# Side chains at the interface of a minibinder and Prp

The target was the ribosomal processing cysteine protease Prp from unclassified Bacillota.

Target sequence: MITLRVWRDAGANVVRYRLNGHSPSGEAGNNVVCAAVSALAIATANGLEAVVGATVTAKSGPGCLDCEVVWPTRADAGADASSEGIRLRAQAVLDTMLLGMQSISQEHPHDLKVIDEWNAGK

Starting binder sequence: MFSKLSAAELFRLAFGLIFALRTGDEELGEEAVEVLTLFMDPEASEEEVQEAYDRFARLYRERQ

Co-folded model of the target and the binder:
């Protein structure tokens, strides 16, 4: 069982995701689901940094990836229009990843569980 | 951060894995799993990962 946990901000935008788990069944098909989910999550983290230009904190290990998009706070000097453009493009990439993950989970519900916690009541 | 393959290569790998799941293509799935396994292995060289990716990418292209 692989678990994808997703955190959202007040506007329902994905700001962090964590992938955990292993495939205990040992079947080749289960390995492919694990690989697909892992590849999509890793590609998204790389794309956020390399394509979008977002600042990304990513930690990885065996069967574990934790990715957070780091935004300037109001306390940070100089938030500007280019930062908002990066945020919007990062949101699109993250939402696209989540759609792919949910599609995999719908087709393979015993292999992937998506936990999508909305923490701002929206 | 994950430097052995580009973001584009990683997305193609993910799409190939999803394709293999949907079609039941065991050969494509195994090739793609090997790529990810090497990618995640800290002892695998960039050349080893790229060679595995190129085999996967060629096979994936043939299946479309």
């Amino acid at each position: 069982m692989i678990t994808l946990r997703v955190w959202r901000d007040a506007g329902a935008n994905v700001v962090r995701y964590r992938l955990n788990g292993h495939s205990p069944s040992g079947e080749a098909g289960n390995n492919v689901v694990c690989a697909a989910v892992s590849a999509l999550a890793i590609a998204t983290a790389n794309g956020l940094e390399a394509v979008v230009g977002a600042t990304v904190t990513a930690k990885s290990g065996p069967g574990c990836l934790d990715c957070e998009v780091v935004w300037p706070t109001r306390a940070d000097a100089g938030a500007d229009a280019s930062s908002e453009g990066i945020r919007l493009r990062a949101q699109a990439v993250l939402d696209t990843m989540l759609l792919g993950m949910q599609s995999i989970s719908q087709e393979h519900p015993h292999d992937l569980k998506v936990i999508d916690e909305w923490n701002a009541g929206k | 951060m994950f430097s052995k393959l580009s973001a584009a290569e990683l997305f193609r790998l993910a799409f190939g894995l999803i394709f293999a799941l949907r079609t039941g293509d065991e050969e494509l799935g195994e090739e793609a799993v090997e790529v990810l396994t090497l990618f995640m292995d800290p002892e695998a060289s960039e050349e080893e990962v790229q060679e595995a990716y190129d085999r996967f990418a060629r096979l994936y292209r043939e299946r479309q």

All structures and binding outcomes described here were computed rather than measured.

## The binder's helices and N-terminal loop

The first candidate, F19->S in binder helix 1, was predicted to bind less strongly. Neither side chain made steady contact with the target, but binder A14 lost its packing against target L40, which suggested an indirect effect. Like every candidate that scored below its parent, it was discarded, and the starting design remained the parent sequence.

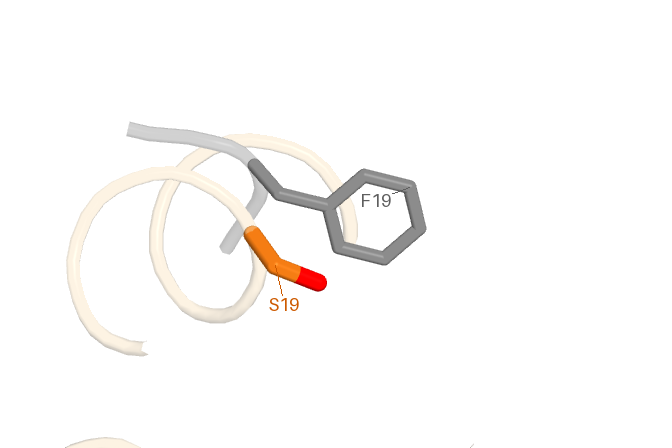
F19->S, with the old side chain gray and the new one orange; target residues, blue in close-ups, were too distant to be drawn here. In every panel, a dashed line is a polar contact in that particular model; only those that persist from model to model count as bonds in the text.

When M1->K and F39->L were modeled together, the complex was destabilized. In the binder's loop, M1 had rested on target V56 and A58, while F39 in helix 2 had met target I42. Neither replacement kept a steady contact, and a new one between binder L36 and target S38 apparently did not compensate.

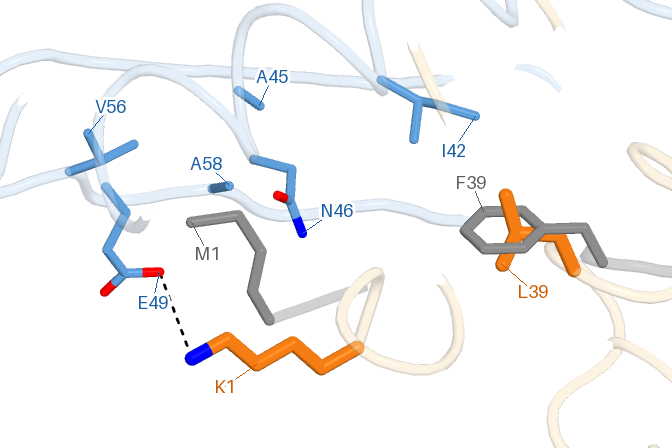
M1->K and F39->L, with target I42, V56 and A58 among the residues shown.

In the V33->A candidate, predicted recognition of the target was poorer than in the parent sequence. This helix 2 valine had packed against target V32, whereas alanine only grazed target A35. Removing two methyl groups probably left a hydrophobic spot uncovered.

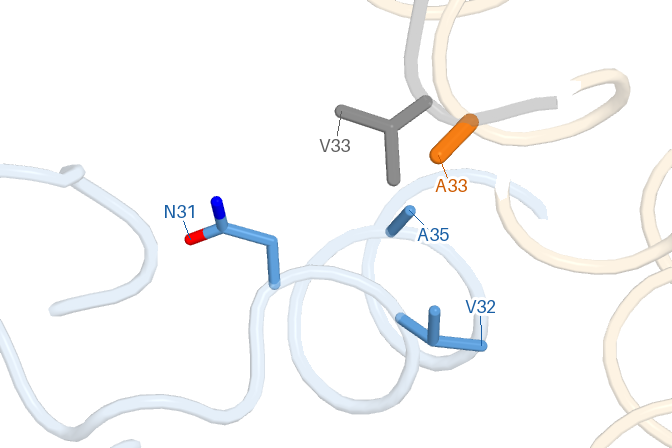
V33->A beside target N31, V32 and A35.

With L10->F, the binder was expected to hold the target far less firmly. Leucine had reached from helix 1 to target I42, A43 and N46, but the candidate could not be placed reliably on the target. A rigid ring may have been too bulky so close to the target helix.

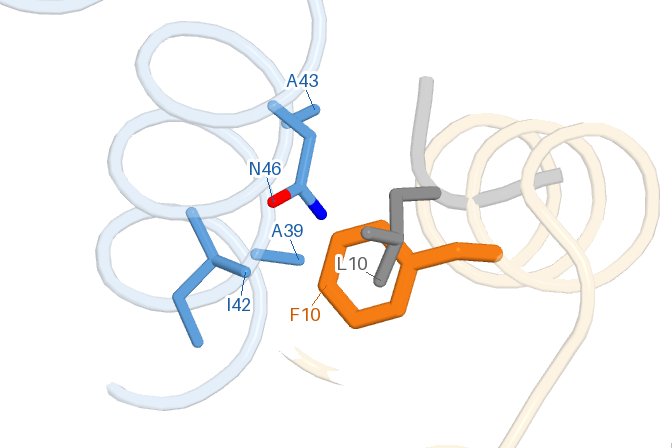
L10->F with target A39, I42, A43 and N46.

The candidate with F2->I and G29->M was predicted to bind much less strongly. Binder F2 had lain against target I42, N46, S60 and L65, with a backbone hydrogen bond to N46, while G29 in helix 2 had just brushed target V32. No dependable binding arrangement remained. Either losing the loop's ring or adding bulk at the glycine could have been responsible.

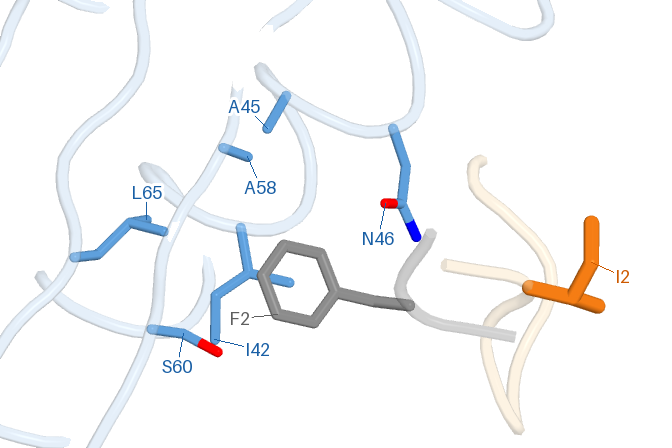
F2->I laid onto the parent's pose, near target I42, N46, S60 and L65.

When A7->W, A14->Y and G29->W were modeled, the complex was greatly destabilized. On helix 1, A7 had touched target N46, and A14 had faced target A39 and L40. With three small residues turned into large aromatics, the binder's position became uncertain. Crowding was plausible, although no single site could be blamed.

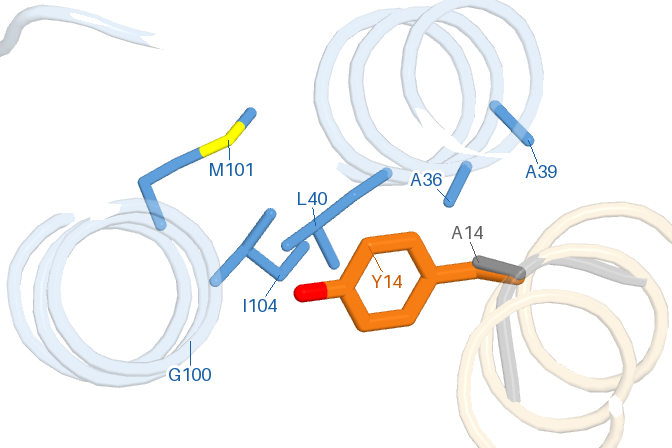
A14->Y laid onto the parent's pose, near target A36, A39, L40 and I104.

In the candidate with F11->M and L17->F, computed recognition was far poorer than in the parent sequence. Both sites lay on helix 1, where F11 had covered target A43 and T44, and L17 had covered target A35 and A36. The new contacts could not be established, but either change might have spoiled the fit against these small side chains.

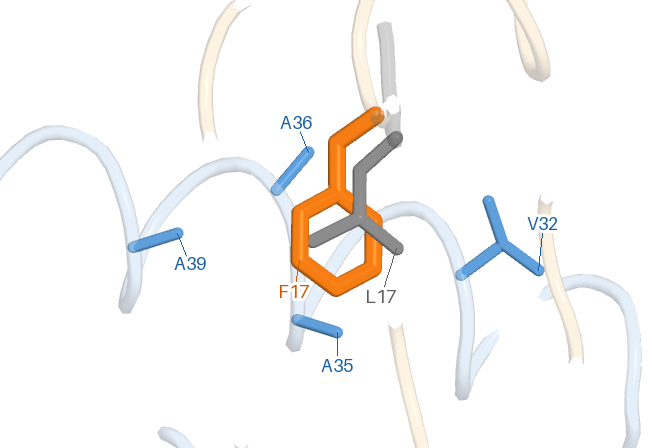
L17->F with target V32, A35, A36 and A39.

With L17->V and L36->I, the modeled binder held the target less firmly. Valine kept the leucine's partners and added target V32. On helix 2, isoleucine kept target A35 and added A39, while binder V33 gained target N31. These contacts did not explain the decline, and showed that touching more residues need not mean a better fit.

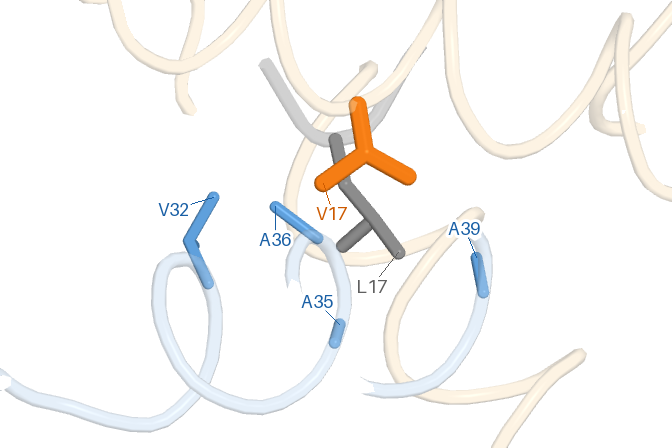
L17->V with target V32, A35, A36 and A39.

The candidate with L17->I and I18->V was expected to bind far less strongly. Next to binder L17, I18 had lightly touched target A36 and I104. Although both changes looked conservative, no convincing complex emerged. Moving the branch point at position 17 or shortening position 18 may have disturbed the packing of helix 1.

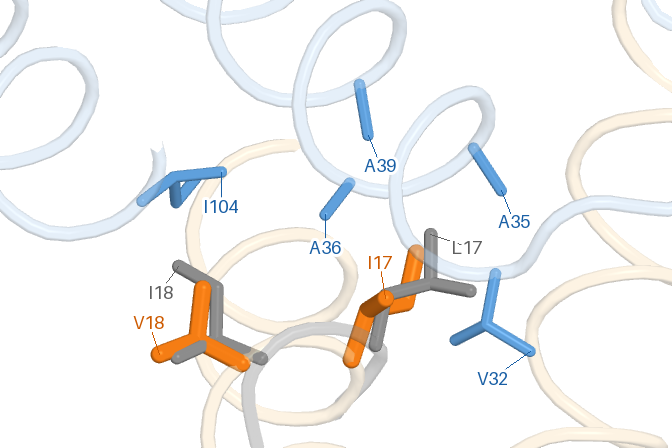
L17->I and I18->V with target V32, A35, A36, A39 and I104.

Modeling M1->I, L5->V and R22->M gave a strongly destabilized complex. Binder M1 had packed on target V56 and A58, L5 in the loop had skimmed target N46, and R22 in helix 1 had just reached target E107. The candidate had no reliable placement, so reshaping the loop could not be separated from removing a positive charge.

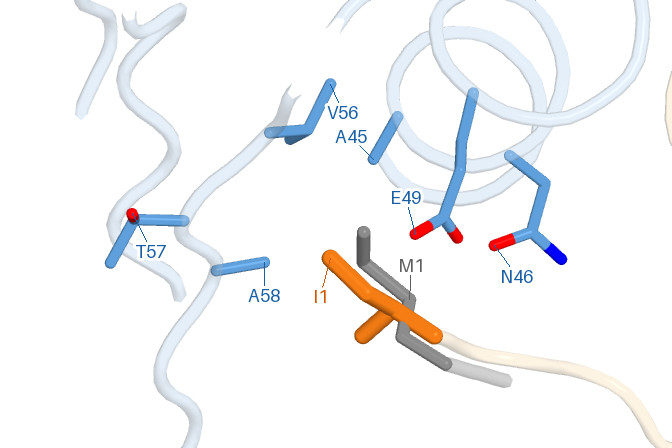
M1->I near target N46, V56 and A58.

With A14->E, I18->V and L21->A, predicted recognition was much poorer than in the parent sequence. Binder L21 had covered target V32 and V33, and binder A14 had faced the nonpolar target residues A39 and L40. No trustworthy pose was found. Burying a charge and trimming hydrophobic side chains were both possible costs.

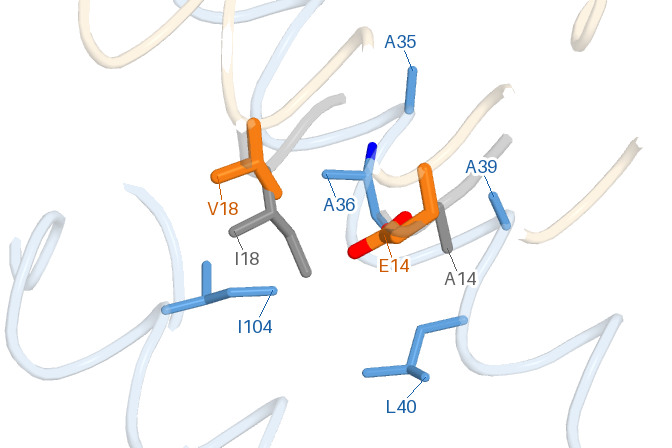
A14->E and I18->V near target A36, A39, L40 and I104.

## Along the target helix from A35 to V51

With L36->F, the binder was predicted to hold the target more firmly. Leucine had packed only against target A35, whereas phenylalanine spread across A35, S38, A39 and I42. The broad ring seemed to suit this stretch of mostly small side chains, even though binder L10 lost contact with target I42. This candidate became the parent sequence.

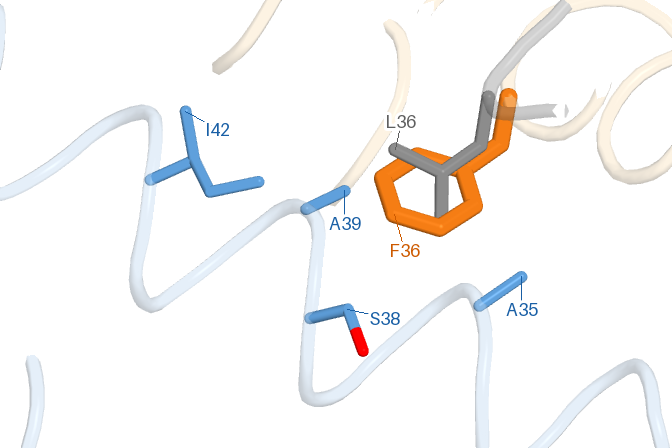
L36->F with target A35, S38, A39 and I42.

The candidate with A7->M and F15->Y was computed to bind less strongly. Methionine exchanged the alanine's contact with target N46 for G47 and V51. Farther along helix 1, F15 had lacked a steady partner, and tyrosine only grazed target T96. Its hydroxyl may have approached the interface without finding a hydrogen bond.

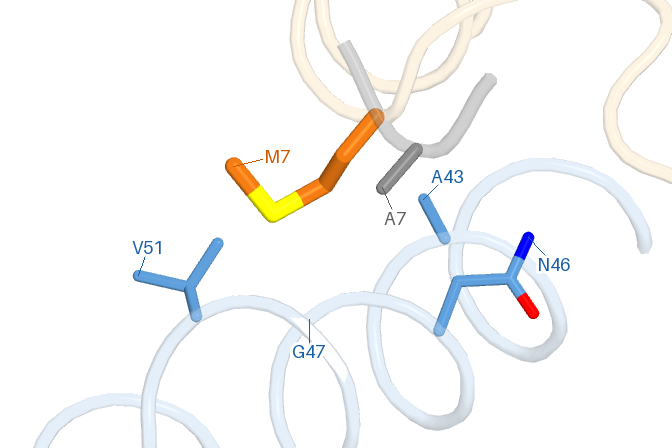
A7->M with target A43, N46, G47 and V51.

When F36->I was modeled, the complex was destabilized. Isoleucine retained target A35 and A39 but lost S38 and I42. Binder L10 gained target N46 and binder L13 gained target A39, yet these apparently could not replace the reach of the ring. The parent sequence kept F36.

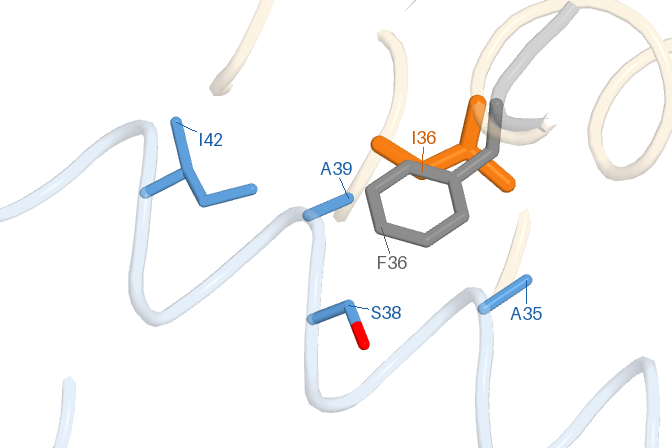
F36->I with target A35, S38, A39 and I42.

In the candidate with A7->M alone, predicted recognition was poorer than in the parent sequence. Methionine kept target N46 and added G47, without packing on V51. Meanwhile, target I42 gained binder L10 and lost binder F39. A longer side chain here was not enough by itself.

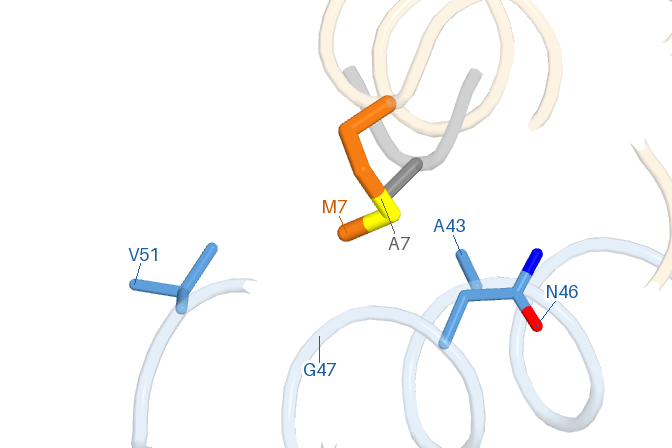
A7->M as a single change, near target A43, N46, G47 and V51.

## The binder's helices and the target surface around L40 and G100

With A7->M, A14->G and F15->Y, the modeled binder held the target far more firmly. Methionine again traded target N46 for G47 and V51. Where alanine had packed on target A39 and L40, glycine only brushed them and A36. Unlike F15, binder Y15 packed against target L40 and G100 and formed hydrogen bonds to the backbone of T96 and G100. Relative to the parent, binder F11 gained target T44, V93 and T96, while binder F2 lost target I42.

This candidate differed from the unsuccessful pairing of A7->M and F15->Y only by A14->G, so glycine made the difference in this background. Removing one methyl group probably let helix 1 settle closer, bringing the tyrosine hydroxyl within reach of the target backbone. Glycine was never tested alone, and all three changes entered the parent sequence.

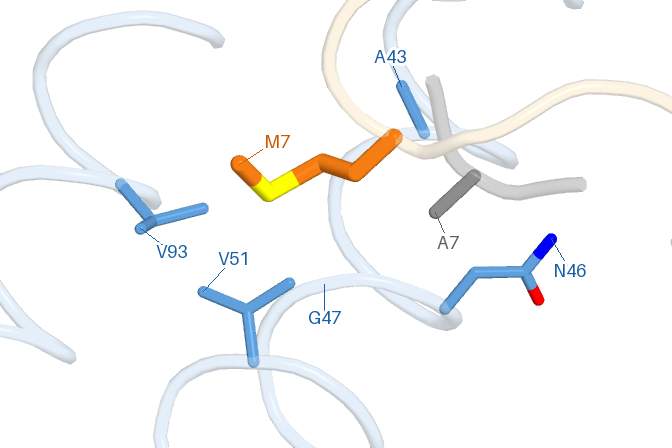
A7->M with target A43, N46, G47, V51 and V93.

The candidate with E31->L and F39->D was predicted to bind more strongly. Both changes lay in helix 2. Position 31 had no steady target contact before or after, and aspartate gave up the phenylalanine's packing on target I42. Elsewhere, binder M1 gained a backbone hydrogen bond to target N46 and packing against S60 and L65. The benefit thus seemed indirect and could not be assigned to either change. Both were carried forward.

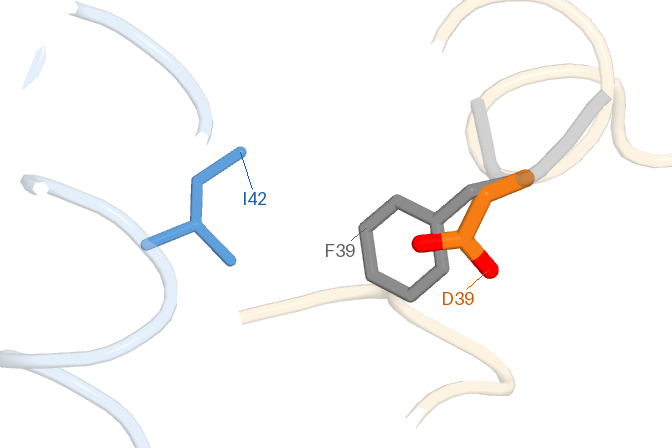
F39->D with target I42.

When M7->T and F36->Q were modeled, the complex was severely destabilized. Binder M7 had covered target G47 and V51, and F36 had spanned target A35, S38, A39 and I42. With polar residues at both sites, the binder could no longer be positioned with confidence, plausibly because hydrophobic packing was lost. Neither change was kept.

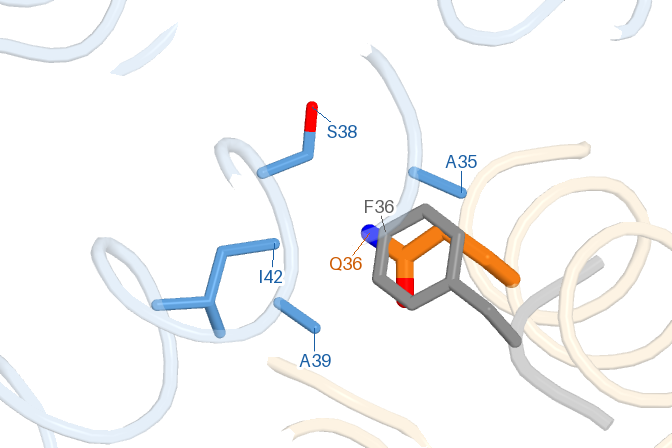
F36->Q with target A35, S38, A39 and I42.

## The interface as a whole

The best design carried A7->M, A14->G, F15->Y, E31->L, L36->F and F39->D. It was predicted to bind far better than the starting design, and its interface was modeled with confidence.

Final binder sequence: MFSKLSMAELFRLGYGLIFALRTGDEELGELAVEVFTLDMDPEASEEEVQEAYDRFARLYRERQ

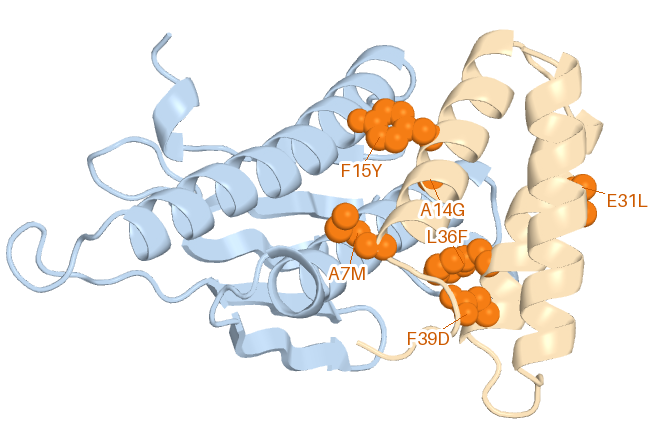
The final complex, with the target pale blue, the binder pale orange and the side chains that differed from the start as orange spheres.

The predictions favored a largely hydrophobic binder face built around three aromatic residues. F36 lay across target A35, S38, A39 and I42, where it outperformed leucine and isoleucine. F11 bridged target L40, A43 and T44 on one helix and V93, T96 and M97 on another. Y15 supplied hydrogen bonds to the target backbone. Together with M7, which reached target V51, it was favored only when position 14 was glycine.

Around this core, the favored design kept aliphatic side chains: L10 and M40 against target I42, L17 against target V32, A35 and A36, I18 against target G100 and I104, and L21 and V33 around target V32. At the edges, binder M1 made its backbone hydrogen bond to target N46, and binder R22 made a hydrogen bond to target S103. A ring at binder position 39 was dispensable.

The predictions disfavored phenylalanine at binder position 10, serine at 19 and alanine at 33. Less specifically, they disfavored combinations that put bulk or charge at 14, enlarged G29, replaced L17, or made positions 7 and 36 polar. Overall, they favored large side chains where the target left room, and minimal bulk where helix 1 passed target A39 and L40.